# Binder swaps against a putative phage tail protein E

The target is a putative phage tail protein E from Gammaproteobacteria, possibly one domain of it.

Target sequence: MSERKSVTLNTPLKRGETEFSEFQIRKPLGGDLRGVSLVELLSLNVDALTTVLPRITAPALNKHEVAQLDFIDLTAFGTAVIGFLPQTSPEATDTPDE

Starting minibinder: EELEELEEELIAALARTESERVRRTLRTFLRRARYMMRGGGKNEEQARDFKNAVRLFLRIIRRQ

Predicted complex (target, then binder):
């Protein structure tokens, strides 16, 4: 069972006649992080978020929509993603303090 | 109150950090903290996620 978080947009996103303000984010898996470094995610790098968010959001964001998110919403998504990352890294990668 | 402590920590980290990439991230966190202190970001869960992300980032750069 995957963990999920809700992110409610401060500025609703429109697709034609439909507005979306609530998105679910699932825990990113290794494949979801392909092409994205952990440091970039922790830094809220826009290119990193544009790569990852379409892979883990429901309804899925596209890259254009991520690029149009305002600062408040983008950082809300970014910090939610960071919240899924383990404080204790798997033994194969980083070794955060325990 | 806790946001004020985070703001102070972020400012202190900016003062001791040379890397422009790290400094940009610190400024990003600082800007959102100030938004929240002015009553923005009403969702408590989002606020908690933000605070945890800041603390994690600060912990990581301190080990550098």
């Amino acid at each position: 069972m995957s963990e999920r978080k809700s992110v409610t947009l401060n500025t609703p996103l429109k697709r034609g006649e439909t507005e979306f303000s609530e998105f679910q984010i699932r825990k990113p898996l290794g494949g979801d992080l392909r092409g994205v470094s952990l440091v970039e995610l922790l830094s809220l790098n826009v290119d990193a978020l544009t790569t990852v968010l379409p892979r883990i959001t429901a309804p899925a964001l596209n890259k254009h929509e991520v690029a149009q998110l305002d600062f408040i919403d983008l950082t809300a998504f970014g910090t939610a993603v960071i919240g899924f990352l383990p404080q204790t890294s798997p033994e194969a990668t980083d070794t955060p303090d325990e | 109150e806790e946001l004020e402590e985070l703001e102070e920590e972020l400012i202190a980290a900016l003062a001791r950090t040379e890397s422009e990439r790290v400094r940009r991230t610190l400024r990003t966190f600082l800007r959102r903290a100030r938004y929240m202190m002015r009553g923005g970001g009403k969702n408590e869960e989002q606020a908690r996620d933000f605070k945890n992300a800041v603390r994690l980032f600060l912990r990581i750069i301190r080990r550098q």

All structures and binding effects here are model predictions, and experiments might show something different.

## Mutant 1

What does E to D at position 45, in the binder's third helix, do to the starting design?

Prediction: Binding is expected to stay about the same. Neither side chain keeps a steady contact with the target, and the swap preserves the negative charge. The starting design remains the current lead.

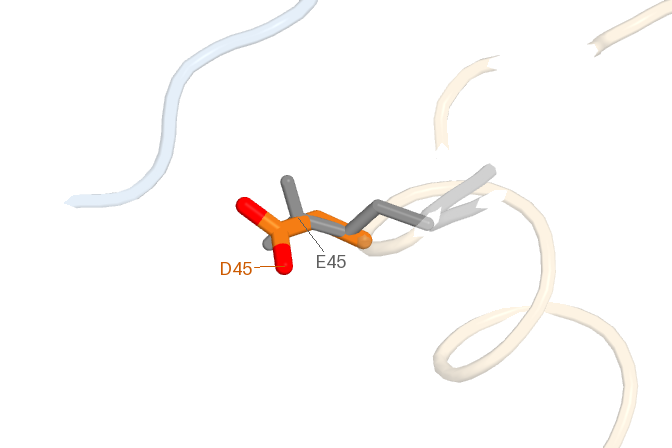
E to D at position 45, with the old side chain gray and the new one orange; target residues, blue in these close-ups, are too distant to appear. In every panel, a dashed line is a polar contact in that particular model; only those that persist from model to model count as bonds in the text.

## Mutant 2

How does the binder fare with R to M at position 32, in its second helix?

Prediction: It performs on a par with the current lead in silico, and R32 stays. Arginine rests against the target's F71 and A76 and hydrogen-bonds to T75 and the backbone of I72. Methionine gives up those bonds and packs against I72 and T75, so its long nonpolar chain may make up the difference.

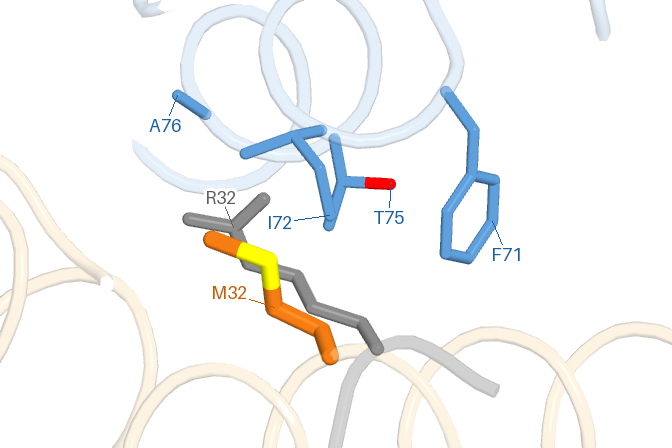
R to M at position 32, beside target F71, I72, T75 and A76.

## Mutant 3

What follows from F to Y at position 29, in the second helix?

Prediction: This mutant is predicted to bind more tightly and becomes the current lead. Phenylalanine lies against the target's L44. Tyrosine keeps that contact, reaches L42 and hydrogen-bonds to its backbone, while binder R32 adds packing against target T75. The hydroxyl probably helps by anchoring a ring that already suits these leucines.

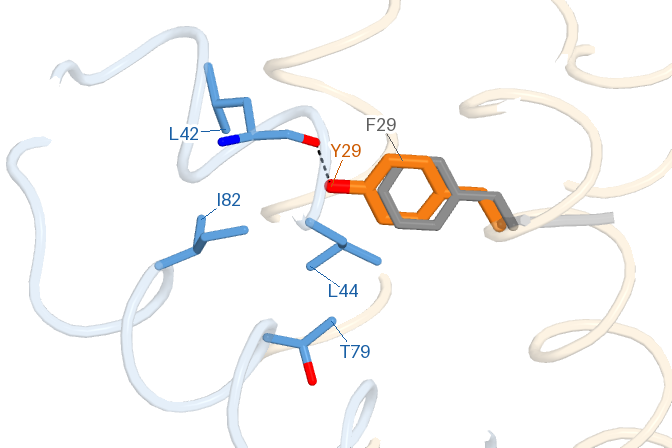
F to Y at position 29, with target L42, L44, T79 and I82.

## Mutant 4

What happens with R to V at position 32, Y to K at position 35, F to Y at position 50 and A to P at position 53?

Prediction: The mutant is far less likely to bind, by the model, and is dropped. It has no reliable placement on the target. In the current lead, R32 and Y35 engage the target's I72, F50 grazes T79, and A53 sits against T79 and I82. Proline may distort the third helix, and valine lacks arginine's reach, but no single swap can be blamed.

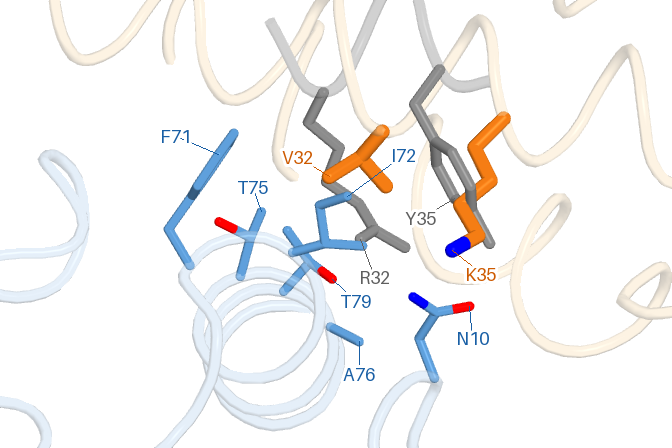
R to V at position 32 and Y to K at position 35, near target N10, F71, I72, T75, A76 and T79.

## Mutant 5

What is the effect of Q to W at position 46, in the third helix?

Prediction: The result is a large predicted loss, so Q46 stays. Glutamine only brushes the target's S6, V7 and T8, yet with tryptophan the model cannot settle on a bound arrangement. There may be too little room for a bulky, rigid ring.

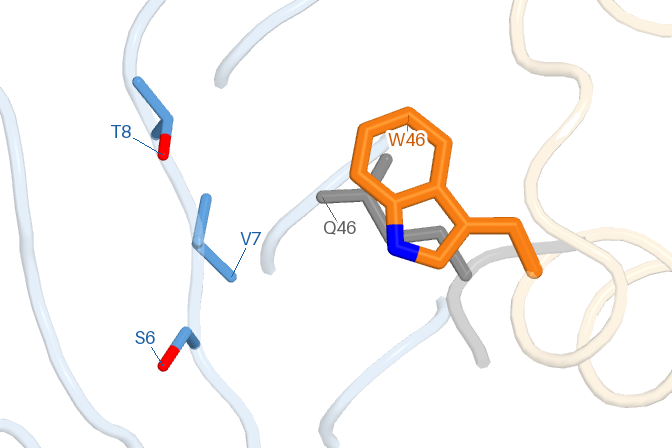
Q to W at position 46, next to target S6, V7 and T8.

## Mutant 6

With Y29 in place, what does E to D at position 45 do?

Prediction: The model finds it about as likely to bind, and the current lead stands. Binder E45 now lies against the target's K5, a contact the shorter aspartate does not hold. That contact apparently contributes little.

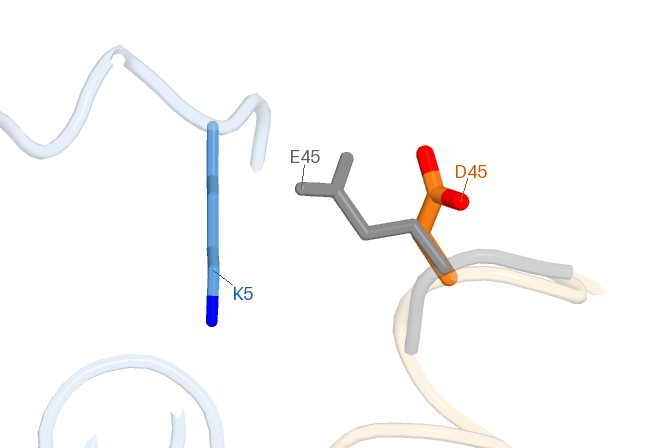
E to D at position 45, with target K5.

## Mutant 7

How does I to Q at position 60, late in the third helix, compare?

Prediction: Predicted binding is essentially unchanged, and I60 stays. Isoleucine skims the target's L42, whereas glutamine leans on V39. Binder Y29 also loses its packing against L42, so the changes may cancel.

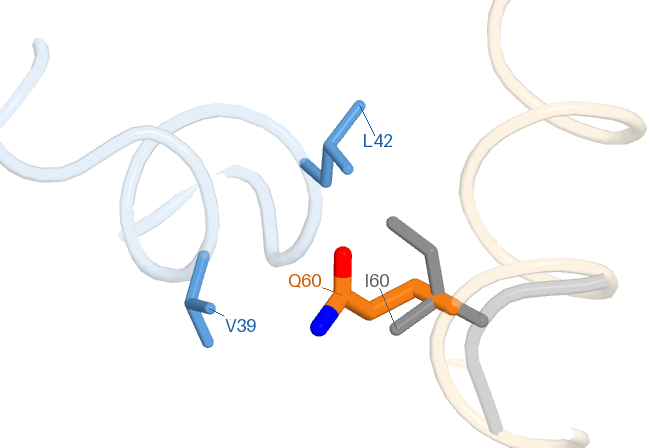
I to Q at position 60, beside target V39 and L42.

## Mutant 8

What comes of D to E at position 49, in the third helix?

Prediction: The mutant is predicted to bind much more weakly and is discarded. Aspartate forms a salt bridge with K5, on a target strand, and nestles against A80, on a target helix. Glutamate leaves the complex without a dependable pose. Since the charge is identical, the extra carbon probably spoils a close fit.

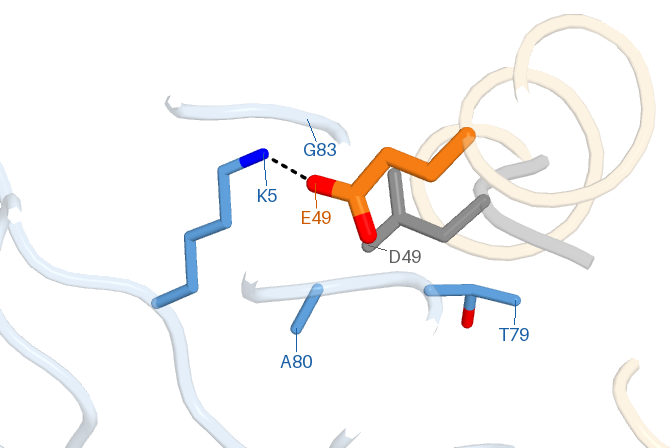
D to E at position 49, among target K5, T79, A80 and G83.

## Mutant 9

What does N to I at position 52, in the third helix, bring?

Prediction: It outperforms the current lead in silico and takes its place. Asparagine hardly reaches the target's Q87, while isoleucine packs against it. Added nonpolar contact plausibly explains the gain, which comes even though binder R48 now sits near the like-charged target K5.

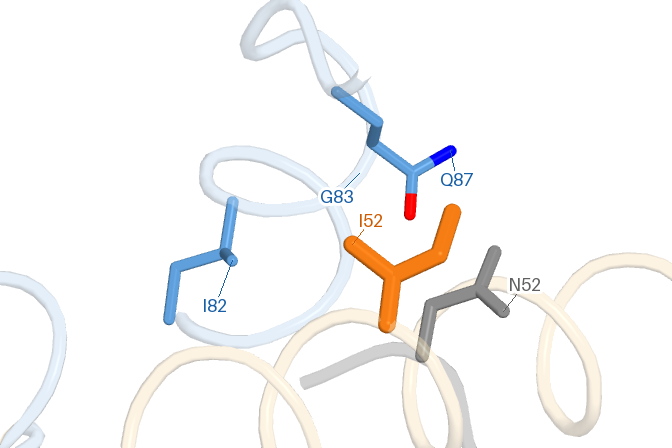
N to I at position 52, with target I82, G83 and Q87.

## Mutant 10

How does the binder respond to E to M at position 45?

Prediction: There is no clear predicted gain or loss, so E45 stays. Glutamate rests against the target's K5, and methionine only grazes it. Negative charge seems dispensable here, even beside a lysine.

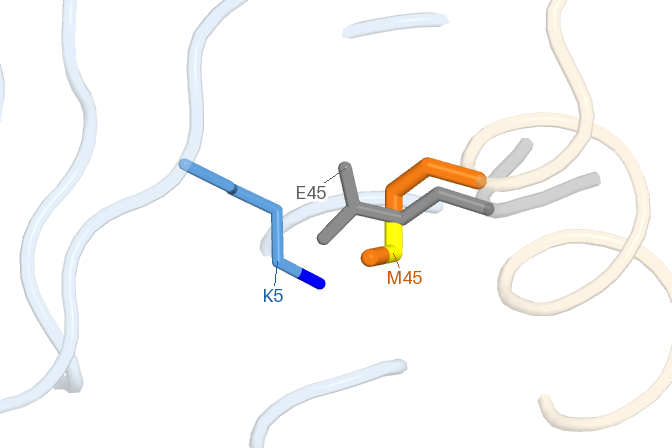
E to M at position 45, near target K5.

## Mutant 11

What results from E to Q at position 45, I to V at position 52, F to Q at position 57 and R to Q at position 59, all in the third helix?

Prediction: This combination underperforms badly in silico and is set aside. Q45 still touches the target's K5, and binder R48 no longer sits close to that lysine. However, V52 loses the contact with target Q87, Q57 merely brushes L42 and S43 where phenylalanine packed against L42, and Q59 gives up a salt bridge to D94. Lost packing and lost charge pairing could both contribute.

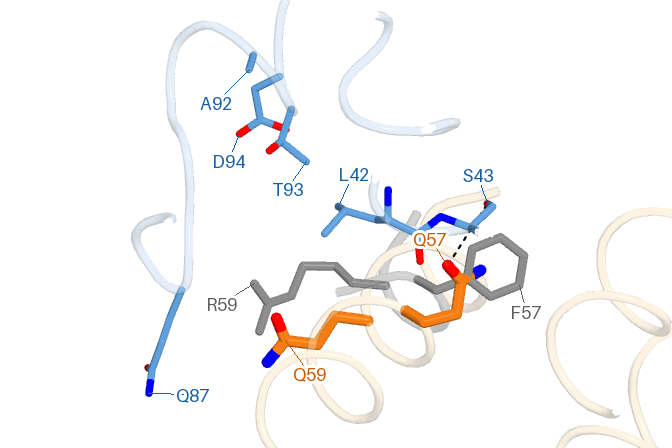
R to Q at position 59 and F to Q at position 57, with target L42, S43, Q87, A92, T93 and D94.

## Mutant 12

Where does I to Y at position 60 leave the design?

Prediction: The mutant is more likely to bind, by the model, and is the new current lead. Isoleucine here touches the target's V39 and L42, but tyrosine touches only V39. Its broad ring may cover that valine better than isoleucine or glutamine can, though the contacts alone do not explain the gain.

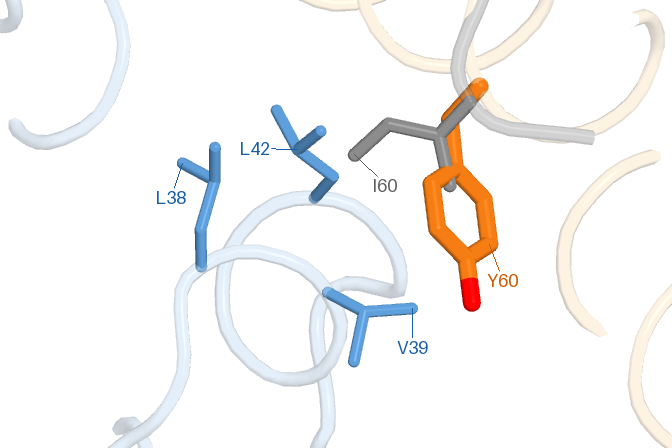
I to Y at position 60, beside target L38, V39 and L42.

## Mutant 13

What does R to Q at position 32 do?

Prediction: The swap brings a predicted loss, and R32 is retained. Glutamine packs against the target's I72 and T75 but lacks arginine's hydrogen bonds and its contacts with F71 and A76. Binder Y35 gains a hydrogen bond to target N10. Methionine was tolerated on the starting design with the same contacts as glutamine, suggesting that a more nonpolar chain better offsets the missing bonds.

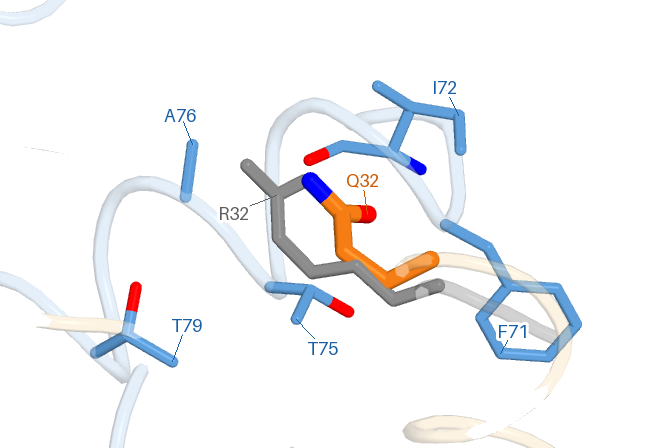
R to Q at position 32, with target F71, I72, T75, A76 and T79.

## Mutant 14

What is the outcome of Y to E at position 29, R to E at position 31, Y to A at position 35 and Y to L at position 60?

Prediction: Binding is predicted to be far weaker, and none of the swaps is kept. No trustworthy complex emerges. The current lead sets Y29 against the target's L42 and L44, R31 against F71, Y35 against I72 and Y60 against V39. Removing rings and bringing acids to this hydrophobic surface probably costs packing, though the individual effects cannot be separated.

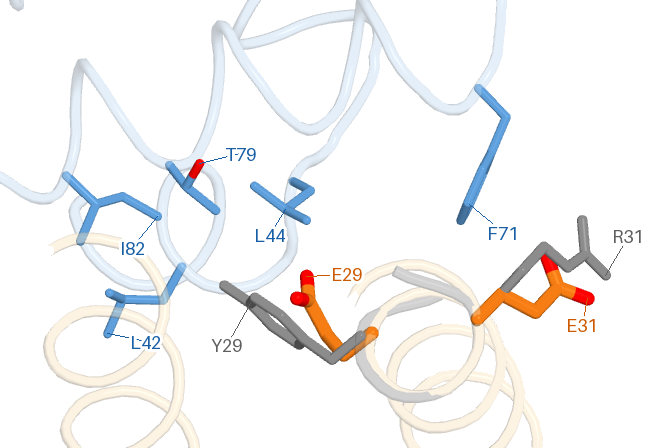
Y to E at position 29 and R to E at position 31, overlaid on the earlier design's pose with target L42, L44, F71, T79 and I82.

## Mutant 15

How does the binder do with L to I at position 6, M to I at position 37, F to Y at position 57 and R to A at position 63?

Prediction: Together they give a predicted gain, and all four pass into the current lead. Only position 57 steadily touches the target, where tyrosine lies against L42 just as phenylalanine did. The others might act through the binder's own fold, but the contacts neither explain the gain nor single out a swap.

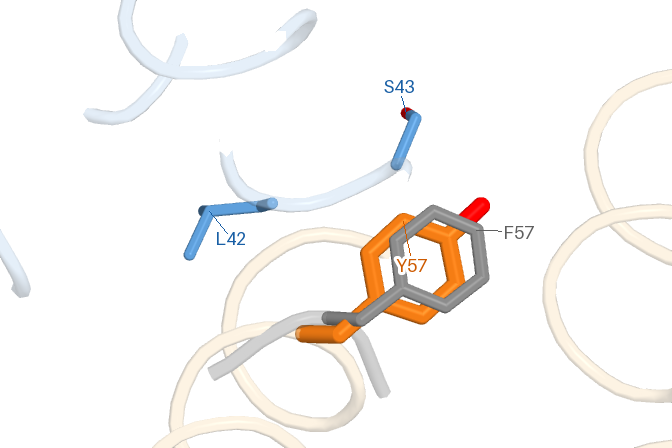
F to Y at position 57, next to target L42 and S43.

## Mutant 16

What changes with L to M at position 56, in the third helix?

Prediction: The mutant roughly matches the current lead in silico, so L56 stays. Leucine touches the target's L42 and P86, and methionine keeps only L42. Nonpolar contact with that leucine may be enough.

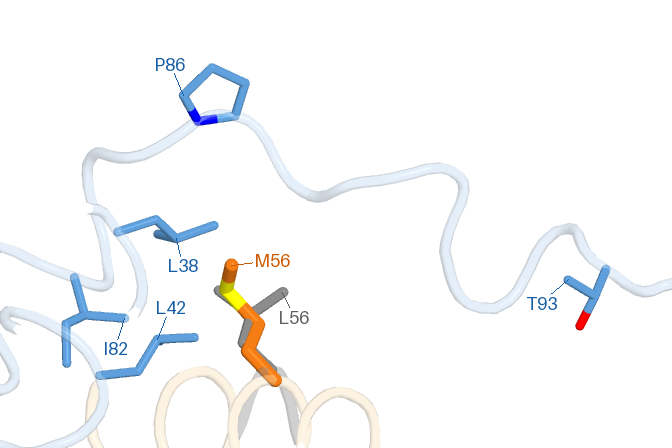
L to M at position 56, among target L38, L42, I82, P86 and T93.

## Mutant 17

What follows from T to E at position 25, R to V at position 31, D to K at position 49 and A to G at position 53?

Prediction: By the model, this mutant is much less likely to bind, and the current lead stands. Its position on the target is uncertain. Before the swaps, T25 meets the target's S43, R31 meets F71, D49 pairs with K5 beside A80 and G83, and A53 fits against T79 and I82. Lysine could repel K5, and glycine could loosen the helix, but neither is tested alone.

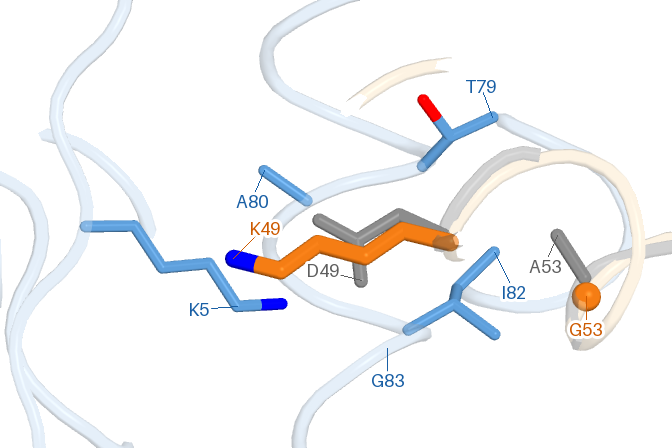
D to K at position 49 and A to G at position 53, overlaid on the earlier design's pose with target K5, T79, A80, I82 and G83.

## Mutant 18

On the current lead, what does E to D at position 45 do?

Prediction: Modelled binding again holds about level, and E45 stays. Neither acid has a lasting target contact here, consistent with a position on the fringe of the interface.

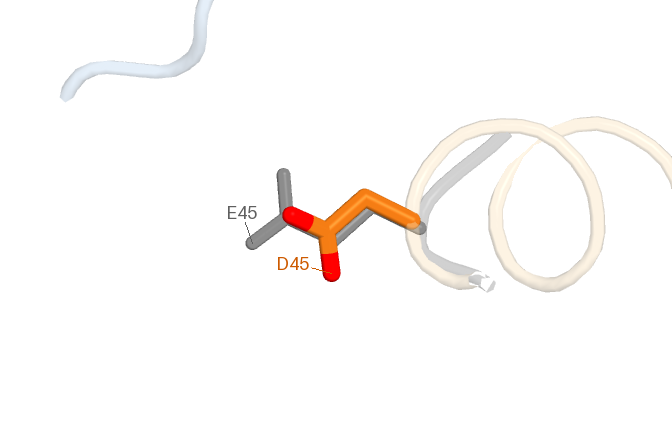
E to D at position 45, with no target residue near enough to draw.

## Mutant 19

How does R to Q at position 32 fare on the current lead?

Prediction: It again underperforms in silico and is not kept. Glutamine touches the target's I72 and T75 but loses arginine's hydrogen bonds and its reach to F71 and A76. New contacts from binder T28 to target L44 and binder Y35 to target N10 apparently do not compensate.

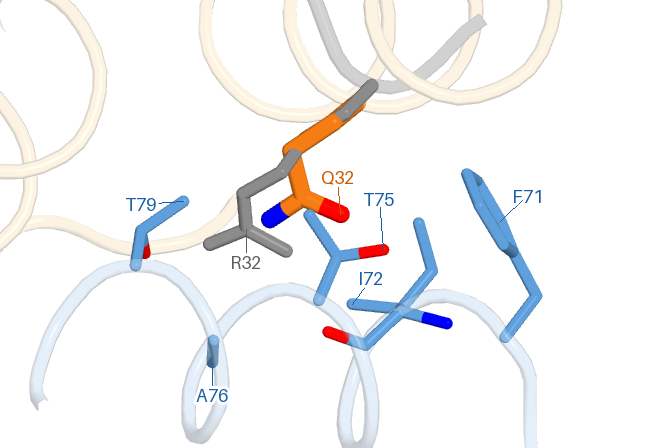
R to Q at position 32, near target F71, I72, T75, A76 and T79.

## The final design

The best design is mutant 15, which far outperforms the start in silico and has a confidently predicted interface. It carries Y29, I52 and Y60, each adopted alone, and I6, I37, Y57 and A63, adopted together.

Final sequence: EELEEIEEELIAALARTESERVRRTLRTYLRRARYMIRGGGKNEEQARDFKIAVRLYLRYIRAQ

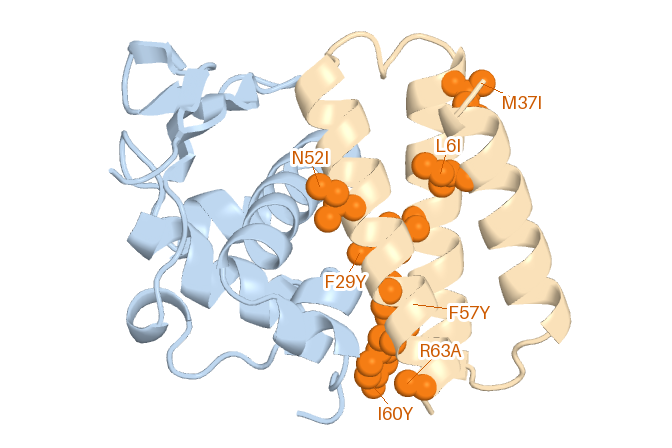
The final complex, with the target pale blue, the binder pale orange and side chains that differ from the start as orange spheres.

## What this target wants

The predictions favor a binder whose second and third helices cover a largely hydrophobic surface. Around the target's V39, L42 and L44, they favor tyrosine at binder position 29, which also bonds to the L42 backbone, tyrosine at 60, an aromatic ring at 57, and leucine or methionine at 56.

Along the target's F71 to A76, binder T28, R31, R32 and Y35 supply the contacts, with arginine or methionine preferred over glutamine at 32. Further along, the small binder A53 fits against target T79 and I82, and isoleucine, favored over asparagine at 52, ends up against target G83 and P86. Position 49 calls for aspartate to pair with the target's K5, while 45 tolerates varied side chains.

The predictions argue against lengthening D49 to glutamate or placing tryptophan at 46. Less specifically, they disfavor combinations that strip interface rings, reverse the charge at 49, or put proline or glycine at 53.